# Working through a nanobody interface with FliT

The starting design is a 113-residue nanobody (VHH) set against a mostly helical surface of the flagellar protein FliT from Acidihalobacter.

Target sequence: MQTRASRVDLLATLIRNARALLAEAARVSDWESLLAREEKLRHELSAVLADPIQSEEVAAVRIALQELLALNQQTVAIIENRMNEASSALQHVSLVQRAAQAYGHTANCSP

Starting nanobody: DVQLVESGGGLVQPGGSLRLSCAASESISDIPLLAWYRQGPGEQRELVAVISSGGRTDYADSVKGRFTISRDNAKNMVYLLMSNLRPEDTAVYYCNRDENGPWGQGTQVTVSS

Predicted starting complex, target first:
Amino acid sequence: MQTRASRVDLLATLIRNARALLAEAARVSDWESLLAREEKLRHELSAVLADPIQSEEVAAVRIALQELLALNQQTVAIIENRMNEASSALQHVSLVQRAAQAYGHTANCSP
Amino acid sequence: DVQLVESGGGLVQPGGSLRLSCAASESISDIPLLAWYRQGPGEQRELVAVISSGGRTDYADSVKGRFTISRDNAKNMVYLLMSNLRPEDTAVYYCNRDENGPWGQGTQVTVSS
Repeated sequence: MQTRASRVDLLATLIRNARALLAEAARVSDWESLLAREEKLRHELSAVLADPIQSEEVAAVRIALQELLALNQQTVAIIENRMNEASSALQHVSLVQRAAQAYGHTANCSP
Repeated sequence: DVQLVESGGGLVQPGGSLRLSCAASESISDIPLLAWYRQGPGEQRELVAVISSGGRTDYADSVKGRFTISRDNAKNMVYLLMSNLRPEDTAVYYCNRDENGPWGQGTQVTVSS
């Protein structure tokens, strides 16, 4: 019978995954994928914390949660910037397309 | 696998100080949680101090204010500075990243007059 992974081991895995997500968020613009992965980490954390915390693990759990919160705050800030950049770009493109249609419907707006 | 080797234990009188060292065989920069544990005779292993890759630390209530954990990523070292030692601190001390092992040999700390 295999021993279960300890809560500390599971939290360390989540920290590793959160760090990887933050590093990826700094490099890519696909914020929808990043947001889905952040939500998955949050659900996994809830599952890891479902059982009551024992006195002998409190220090490790506290530190791990502080680390995860700090990583989450950085990742969310990047995702929000990506969302704002994408929204602004789409609004600009839409305005240009509407102006082109208003002036002539037209194939003569060929670049 | 990273190997963690503890050293720096010894015999010390109550009120004394020791610094334990934990040497890693590879980089510790990406290890999210590193910790010191201890196990007294006939007792279960207990968490003593923990340090995150971000530098955050915490301690068991029994050692808070007396022990300090630190890490030096450039040297691949984790340290435990123990001050104001008491007889109940007598134990084998282990450095580990994973409660399921593998565990090293540890380093014996004996606090006795």

Numbering runs sequentially along each chain, without an antibody scheme. The binder's CDR1 lies against FliT's Ala12, Ile15, Arg16 and Arg19. CDR2 covers the target's helix from Ala59 to Glu67, and CDR3 meets its Ser6, Val8 and Asp9.

All structures here come from models, and all binding effects are predicted by evaluating those models, not measured. Every swap is in the binder, and each mutant is compared with the current lead, initially the starting design.

## 1. Ser52 and Gly54

Problem: What happens when CDR2 takes Ser52 to Trp and Gly54 to Asp?

Solution: Predicted binding is much weaker, and no reliable pose emerges. Both original residues hydrogen-bond to FliT's Glu67, the glycine through its backbone. Tryptophan may crowd this spot, while aspartate may repel the glutamate.

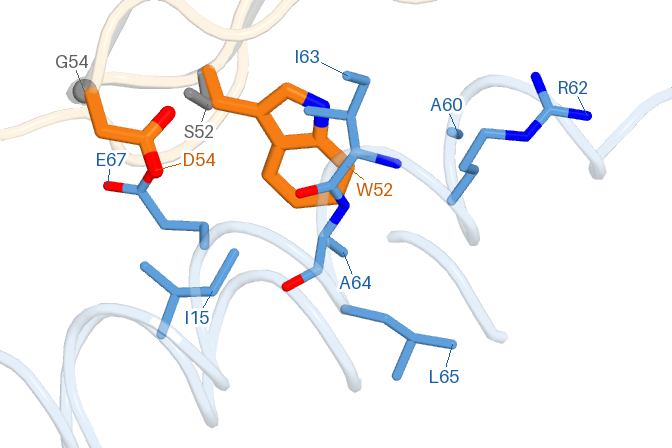
Ser52 to Trp and Gly54 to Asp are overlaid on the earlier pose near FliT's Ile63 and Glu67, with old side chains gray, new ones orange and target residues blue. Here and below, any dashes link polar atoms that lie close in one sampled model; the text counts only contacts that most of the models share.

## 2. Asp58 and Glu99

Problem: How does Asp58 to Thr in CDR2 fare with Glu99 to Ser in CDR3?

Solution: The mutant underperforms badly in silico and cannot be placed with confidence. Threonine cannot reproduce Asp58's salt bridge to FliT's Arg62, and serine may be too short to follow Glu99 onto the target's Ser6 and Val8.

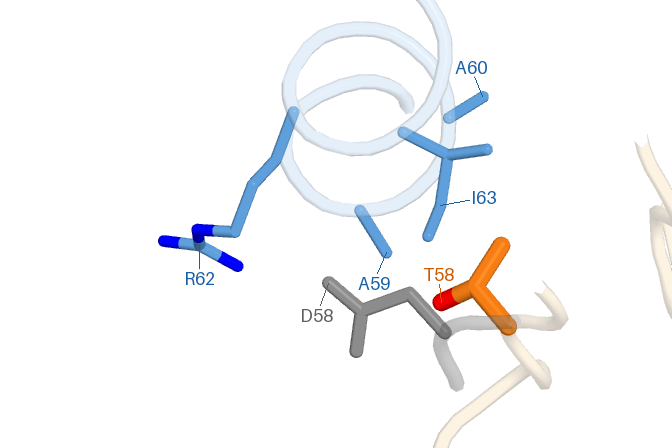
Asp58 to Thr is shown with FliT's Ala59, Arg62 and Ile63.

## 3. Val50 and Arg56

Problem: Does CDR2 benefit from Val50 to Leu plus Arg56 to Gln?

Solution: The pair is predicted to destabilize the complex severely, leaving its geometry uncertain. Val50 rests on FliT's Ala59, Ala60 and Ile63, where leucine's shape may fit differently. Glutamine lacks the charge that pairs Arg56 with the target's Glu67.

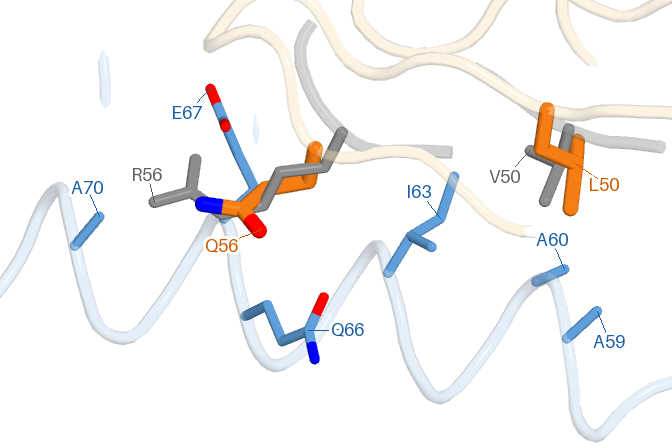
Val50 to Leu and Arg56 to Gln face FliT's Ala60, Ile63 and Glu67.

## 4. Asp98 and Glu99

Problem: What follows from Asp98 to His and Glu99 to Gln in CDR3?

Solution: Predicted binding is much stronger, and this mutant becomes the current lead. Asp98 puts a negative charge beside FliT's Asp9, whereas histidine hydrogen-bonds to it. Gln99 keeps the packing on the target's Ser6 and Val8 without glutamate's hydrogen bonds. Relief of charge repulsion plausibly explains the gain.

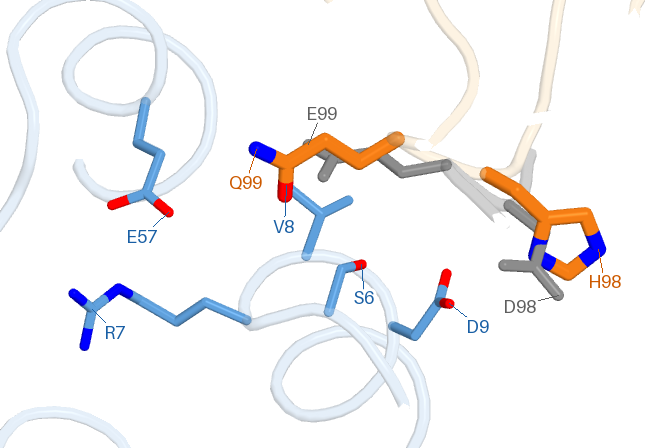
Asp98 to His and Glu99 to Gln appear with FliT's Ser6, Val8 and Asp9.

## 5. Ser53 and Tyr59

Problem: What do Ser53 to Val and Tyr59 to Leu do in CDR2?

Solution: They are predicted to stabilize the complex, and both carry forward into the current lead. Ser53, by now hydrogen-bonded to FliT's Arg19, gives way to a valine that packs on Arg19 and Glu67, perhaps using their nonpolar stems. The binder's Ser52 also gains packing on that glutamate. Position 59 only grazes the target either way.

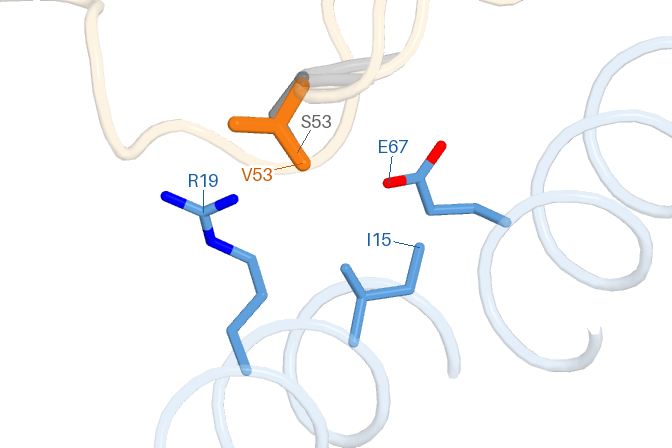
Ser53 to Val is shown with FliT's Ile15, Arg19 and Glu67.

## 6. Asp58 and Gln99

Problem: Is Asp58 to Ser, with Gln99 to Glu, favorable?

Solution: It is computed to be unfavorable. Ser58 reaches FliT's Arg62 with a hydrogen bond in place of the salt bridge. Glu99 regains its hydrogen bond to the target's Ser6 but brings negative charge near Glu57. Either electrostatic change could be responsible.

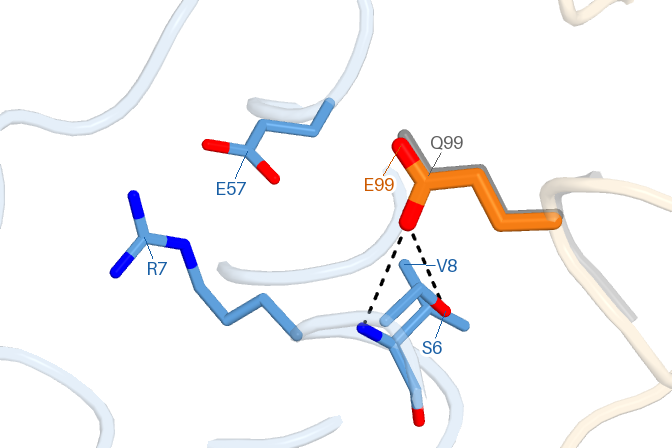
Gln99 to Glu sits near FliT's Ser6, Val8 and Glu57.

## 7. Pro32 and Asp58

Problem: How about Pro32 to Lys in CDR1 with Asp58 to Leu?

Solution: Predicted binding is far weaker, with no trustworthy pose. Pro32 packs on FliT's Ala12 and Ile15, a nonpolar patch probably ill-suited to lysine. Leucine, meanwhile, offers the target's Arg62 no countercharge.

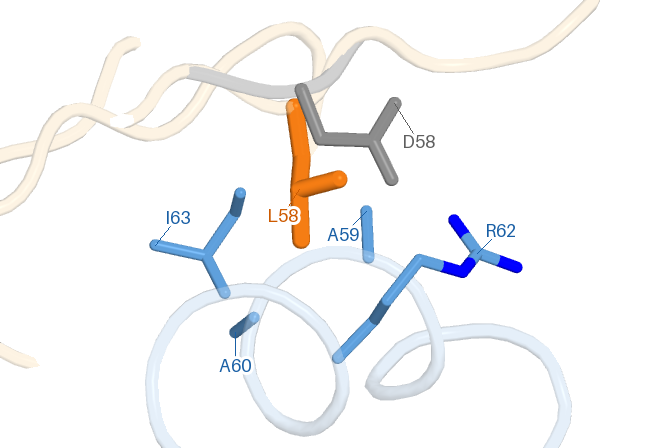
Asp58 to Leu is overlaid on the earlier pose beside FliT's Ala59, Arg62 and Ile63.

## 8. Arg56 and Gln99

Problem: What results from Arg56 to Ile and Gln99 to Glu?

Solution: This mutant underperforms by a wide margin in silico. Ile56 keeps the packing on FliT's Ile63, Gln66 and Glu67 but loses the salt bridge, suggesting that packing alone is insufficient. Glu99 again approaches the target's Glu57, and the binder's framework Leu47 leaves FliT's Ala60.

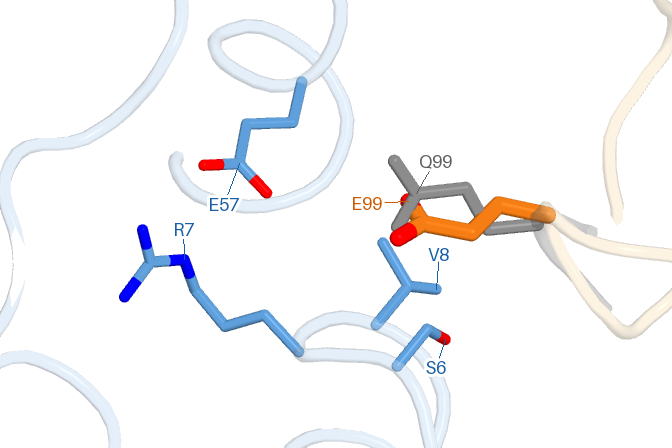
Gln99 to Glu is drawn with FliT's Ser6, Val8 and Glu57.

## 9. Asp30 and His98

Problem: Where does Asp30 to Lys in CDR1, with His98 to Thr, leave the design?

Solution: Predicted binding is weaker. Reversing the charge at position 30 removes the salt bridge to FliT's Arg19. Thr98 only brushes the target's Asp9, losing histidine's hydrogen bond, and the binder's Gln99 slips off FliT's Ser6.

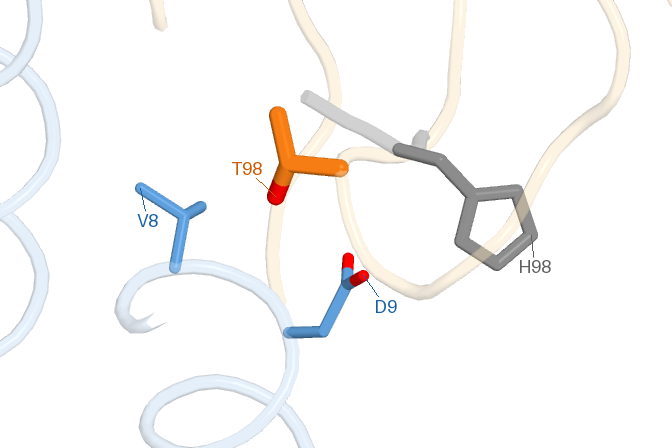
His98 to Thr appears beside FliT's Val8 and Asp9.

## 10. Asp30 and Asp58

Problem: What if the swaps are Asp30 to Arg and Asp58 to Trp?

Solution: They are computed to be highly unfavorable. The salt bridges to FliT's Arg19 and Arg62 both disappear. Trp58 still packs on the target's Ala59 and Ile63, but the binder's Leu47 and Val50 lose contact with FliT's Ala60, perhaps displaced by the large ring.

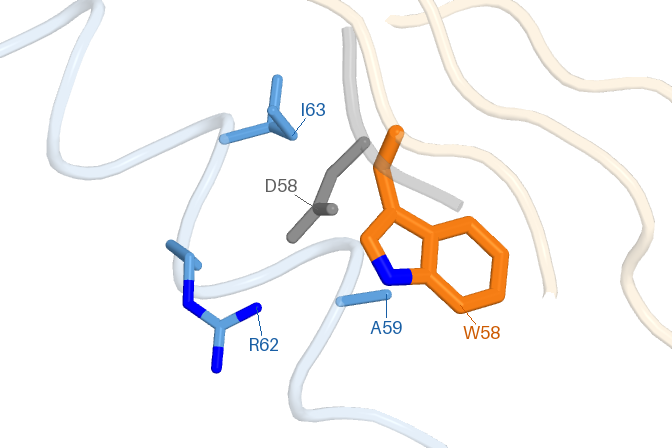
Asp58 to Trp faces FliT's Ala59, Arg62 and Ile63.

## 11. Ser29 and Pro32

Problem: How does CDR1 respond to Ser29 to Tyr and Pro32 to Lys?

Solution: The swaps are predicted to destabilize the complex greatly, and no dependable pose results. Ser29 hardly reaches FliT's Arg19, while Pro32 packs on its Ala12 and Ile15. Lys32 also appears in mutant 7, making it a suspect, though it is never tested alone.

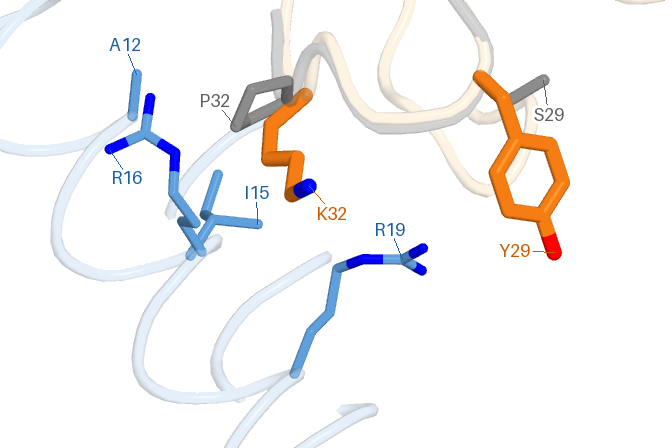
Ser29 to Tyr and Pro32 to Lys are overlaid on the earlier pose near FliT's Ala12, Ile15, Arg16 and Arg19.

## 12. Thr57 and Asp58

Problem: What comes of Thr57 to Pro and Asp58 to Asn in CDR2?

Solution: Predicted binding is much weaker. Asparagine nearly matches aspartate's shape and hydrogen-bonds to the backbone of FliT's Ala59, yet the bridge to Arg62 is gone, which suggests charge matters. Position 57 remains marginal to the interface, although proline could strain the backbone.

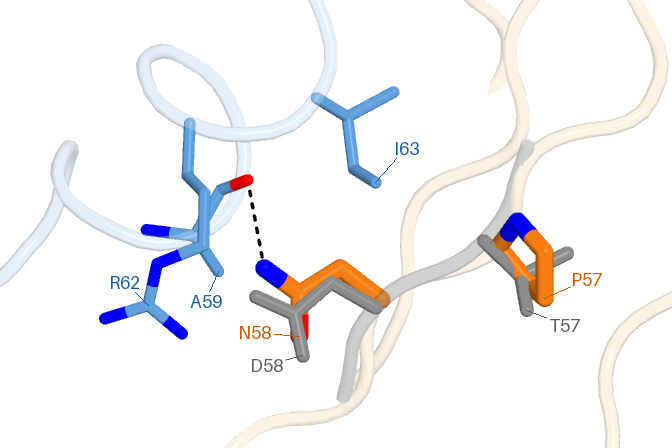
Thr57 to Pro and Asp58 to Asn are shown with FliT's Ala59, Arg62 and Ile63.

## 13. Gly54 and Leu59

Problem: Do Gly54 to Leu and Leu59 to Glu help?

Solution: The mutant underperforms in silico. Leu54 retains the backbone hydrogen bond to FliT's Glu67 and adds packing on Glu67 and Leu71, but the binder's Val53 loses its packing on that glutamate. Position 59 stays peripheral. These contacts do not clearly explain the decline.

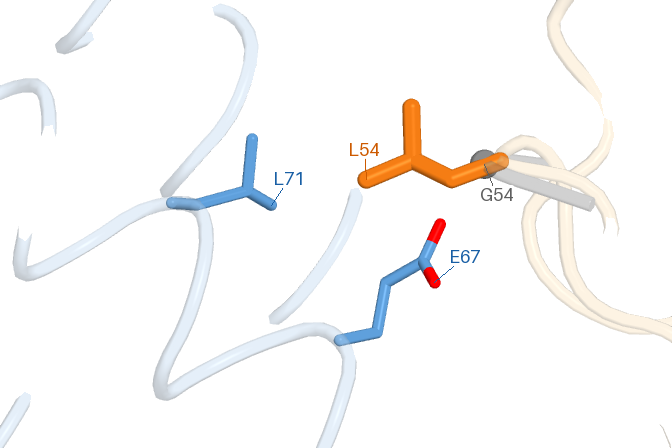
Gly54 to Leu lies by FliT's Glu67 and Leu71.

## 14. Val53 and His98

Problem: What is the effect of Val53 to His with His98 to Tyr?

Solution: The pair is computed to be strongly unfavorable, and its placement is unresolved. Val53 fits against FliT's Arg19 and Glu67, and His98 hydrogen-bonds to its Asp9. Either larger replacement might disturb that fit.

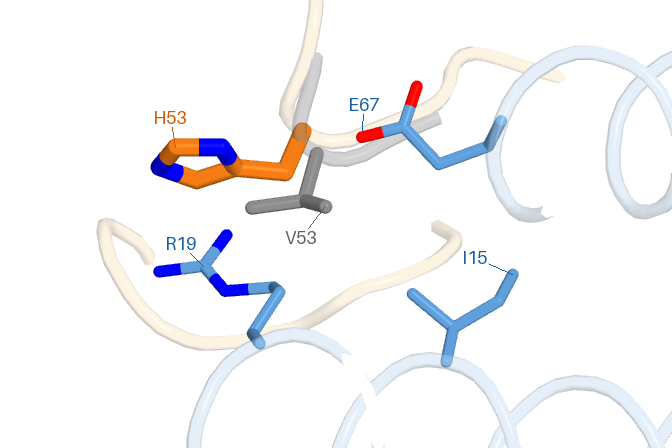
Val53 to His is drawn with FliT's Ile15, Arg19 and Glu67.

## 15. Asp58 and Asn100

Problem: How does Asp58 to Tyr combine with Asn100 to Leu in CDR3?

Solution: Predicted binding is far weaker. Tyr58 packs on FliT's Ala59 and Ile63 without bridging to Arg62, and position 100 only skims the target before and after. The binder's Asp30, Leu33 and Leu47 also lose contacts, suggesting a broader shift.

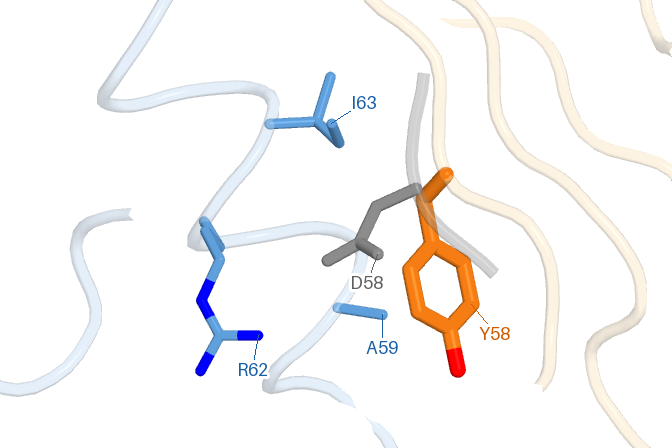
Asp58 to Tyr appears with FliT's Ala59, Arg62 and Ile63.

## 16. Leu33 and Gln99

Problem: What does Leu33 to Tyr in CDR1 do alongside Gln99 to Arg?

Solution: The mutant underperforms heavily in silico, without a credible pose. Leu33 nestles among FliT's Ala12, Ile15 and Ala64, where an aromatic ring may be too bulky. Arginine could also disrupt Gln99's packing on the target's Ser6 and Val8.

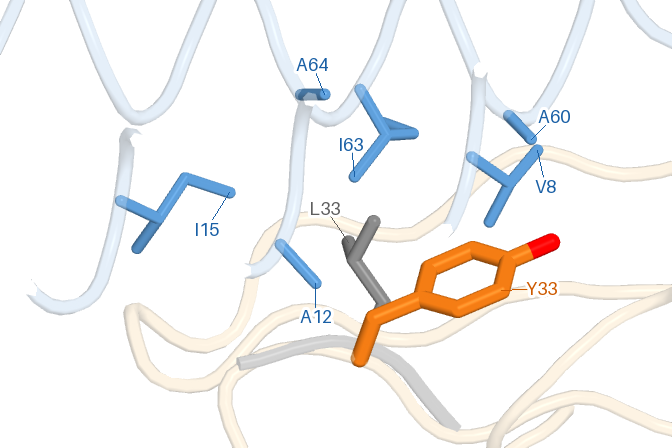
Leu33 to Tyr is overlaid on the earlier pose among FliT's Ala12, Ile15 and Ala64.

## 17. Val50 and Gly54

Problem: What changes with Val50 to Ile and Gly54 to Ser?

Solution: Predicted binding is about the same, so the current lead stays. Ile50 preserves the packing on FliT's Ala59, Ala60 and Ile63, and Ser54 still hydrogen-bonds to its Glu67. The binder's His98 adds packing on the target's Asp9 without an evident net benefit.

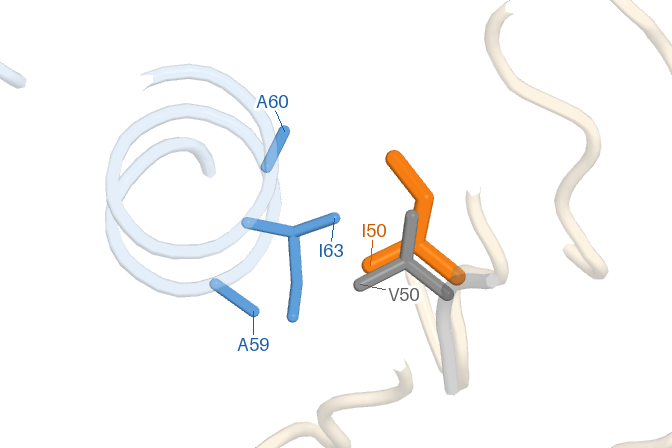
Val50 to Ile rests against FliT's Ala59, Ala60 and Ile63.

## 18. Ser52 and Leu59

Problem: How does CDR2 take Ser52 to Tyr and Leu59 to Phe?

Solution: They are predicted to destabilize the complex sharply, and the pose is indeterminate. Ser52 both hydrogen-bonds to and packs on FliT's Glu67, whereas Leu59 scarcely meets the target. As in mutant 1, crowding at position 52 is a plausible cause.

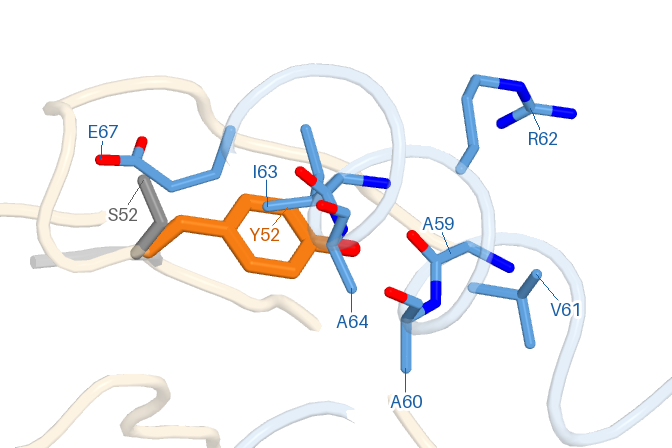
Ser52 to Tyr is overlaid on the earlier pose near FliT's Ile63, Ala64 and Glu67.

## 19. Leu33 and Arg56

Problem: What happens with Leu33 to Phe and Arg56 to Leu?

Solution: The combination is computed to be very unfavorable. Phe33 extends its packing to FliT's Val8, Leu11 and Ile63, but Leu56 loses the salt bridge and packing with the target's Glu67. The binder's Leu47 and Val50 also leave FliT's Ala60. Broader packing at one position apparently cannot offset those losses.

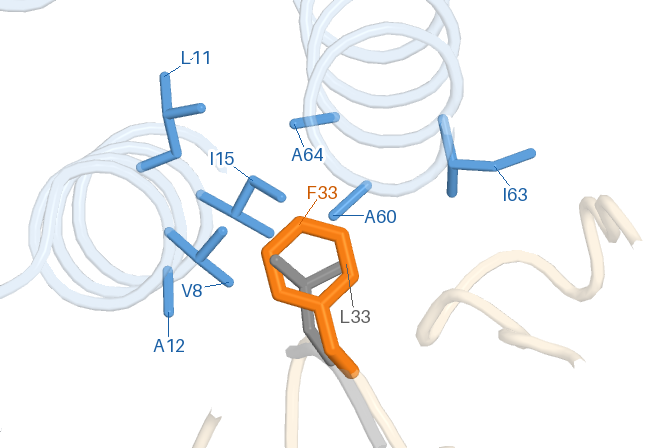
Leu33 to Phe is surrounded by FliT's Val8, Leu11, Ala12, Ile15, Ile63 and Ala64.

## What this target wants

The best design is mutant 5, which carries Ser53 to Val, Tyr59 to Leu, Asp98 to His and Glu99 to Gln. Its predicted binding is much stronger than the starting design's, and its interface is modelled with confidence.

Final nanobody: DVQLVESGGGLVQPGGSLRLSCAASESISDIPLLAWYRQGPGEQRELVAVISVGGRTDLADSVKGRFTISRDNAKNMVYLLMSNLRPEDTAVYYCNRHQNGPWGQGTQVTVSS

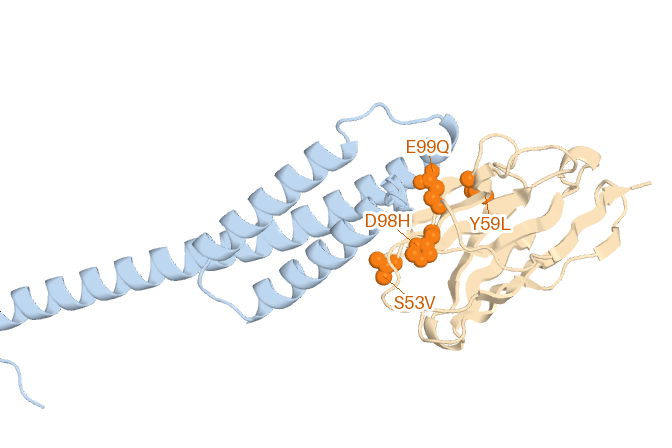
The whole final complex shows FliT in pale blue, the binder in pale orange and side chains changed from the start as orange spheres.

Because every mutant pairs two swaps, preferences at single positions are inferences. The predictions favor complementary charges: binder Asp30 for FliT's Arg19, Asp58 for its Arg62, and Arg56 for its Glu67. Every mutant replacing one of these underperforms in silico.

They also favor compact nonpolar side chains. The binder's Pro32 and Leu33 cover FliT's Ala12 and Ile15, while Leu47 and a valine or isoleucine at 50 meet the patch around the target's Ala60. Near FliT's Glu67, the binder does best with Ser52, Val53, and glycine or serine at 54.

In CDR3, the predictions favor a hydrogen-bonding histidine at 98 and a neutral glutamine at 99. They argue against acidic side chains near FliT's Asp9 and Glu57, aromatic rings at binder positions 33 and 52, lysine at 32, and giving up a salt bridge for extra packing.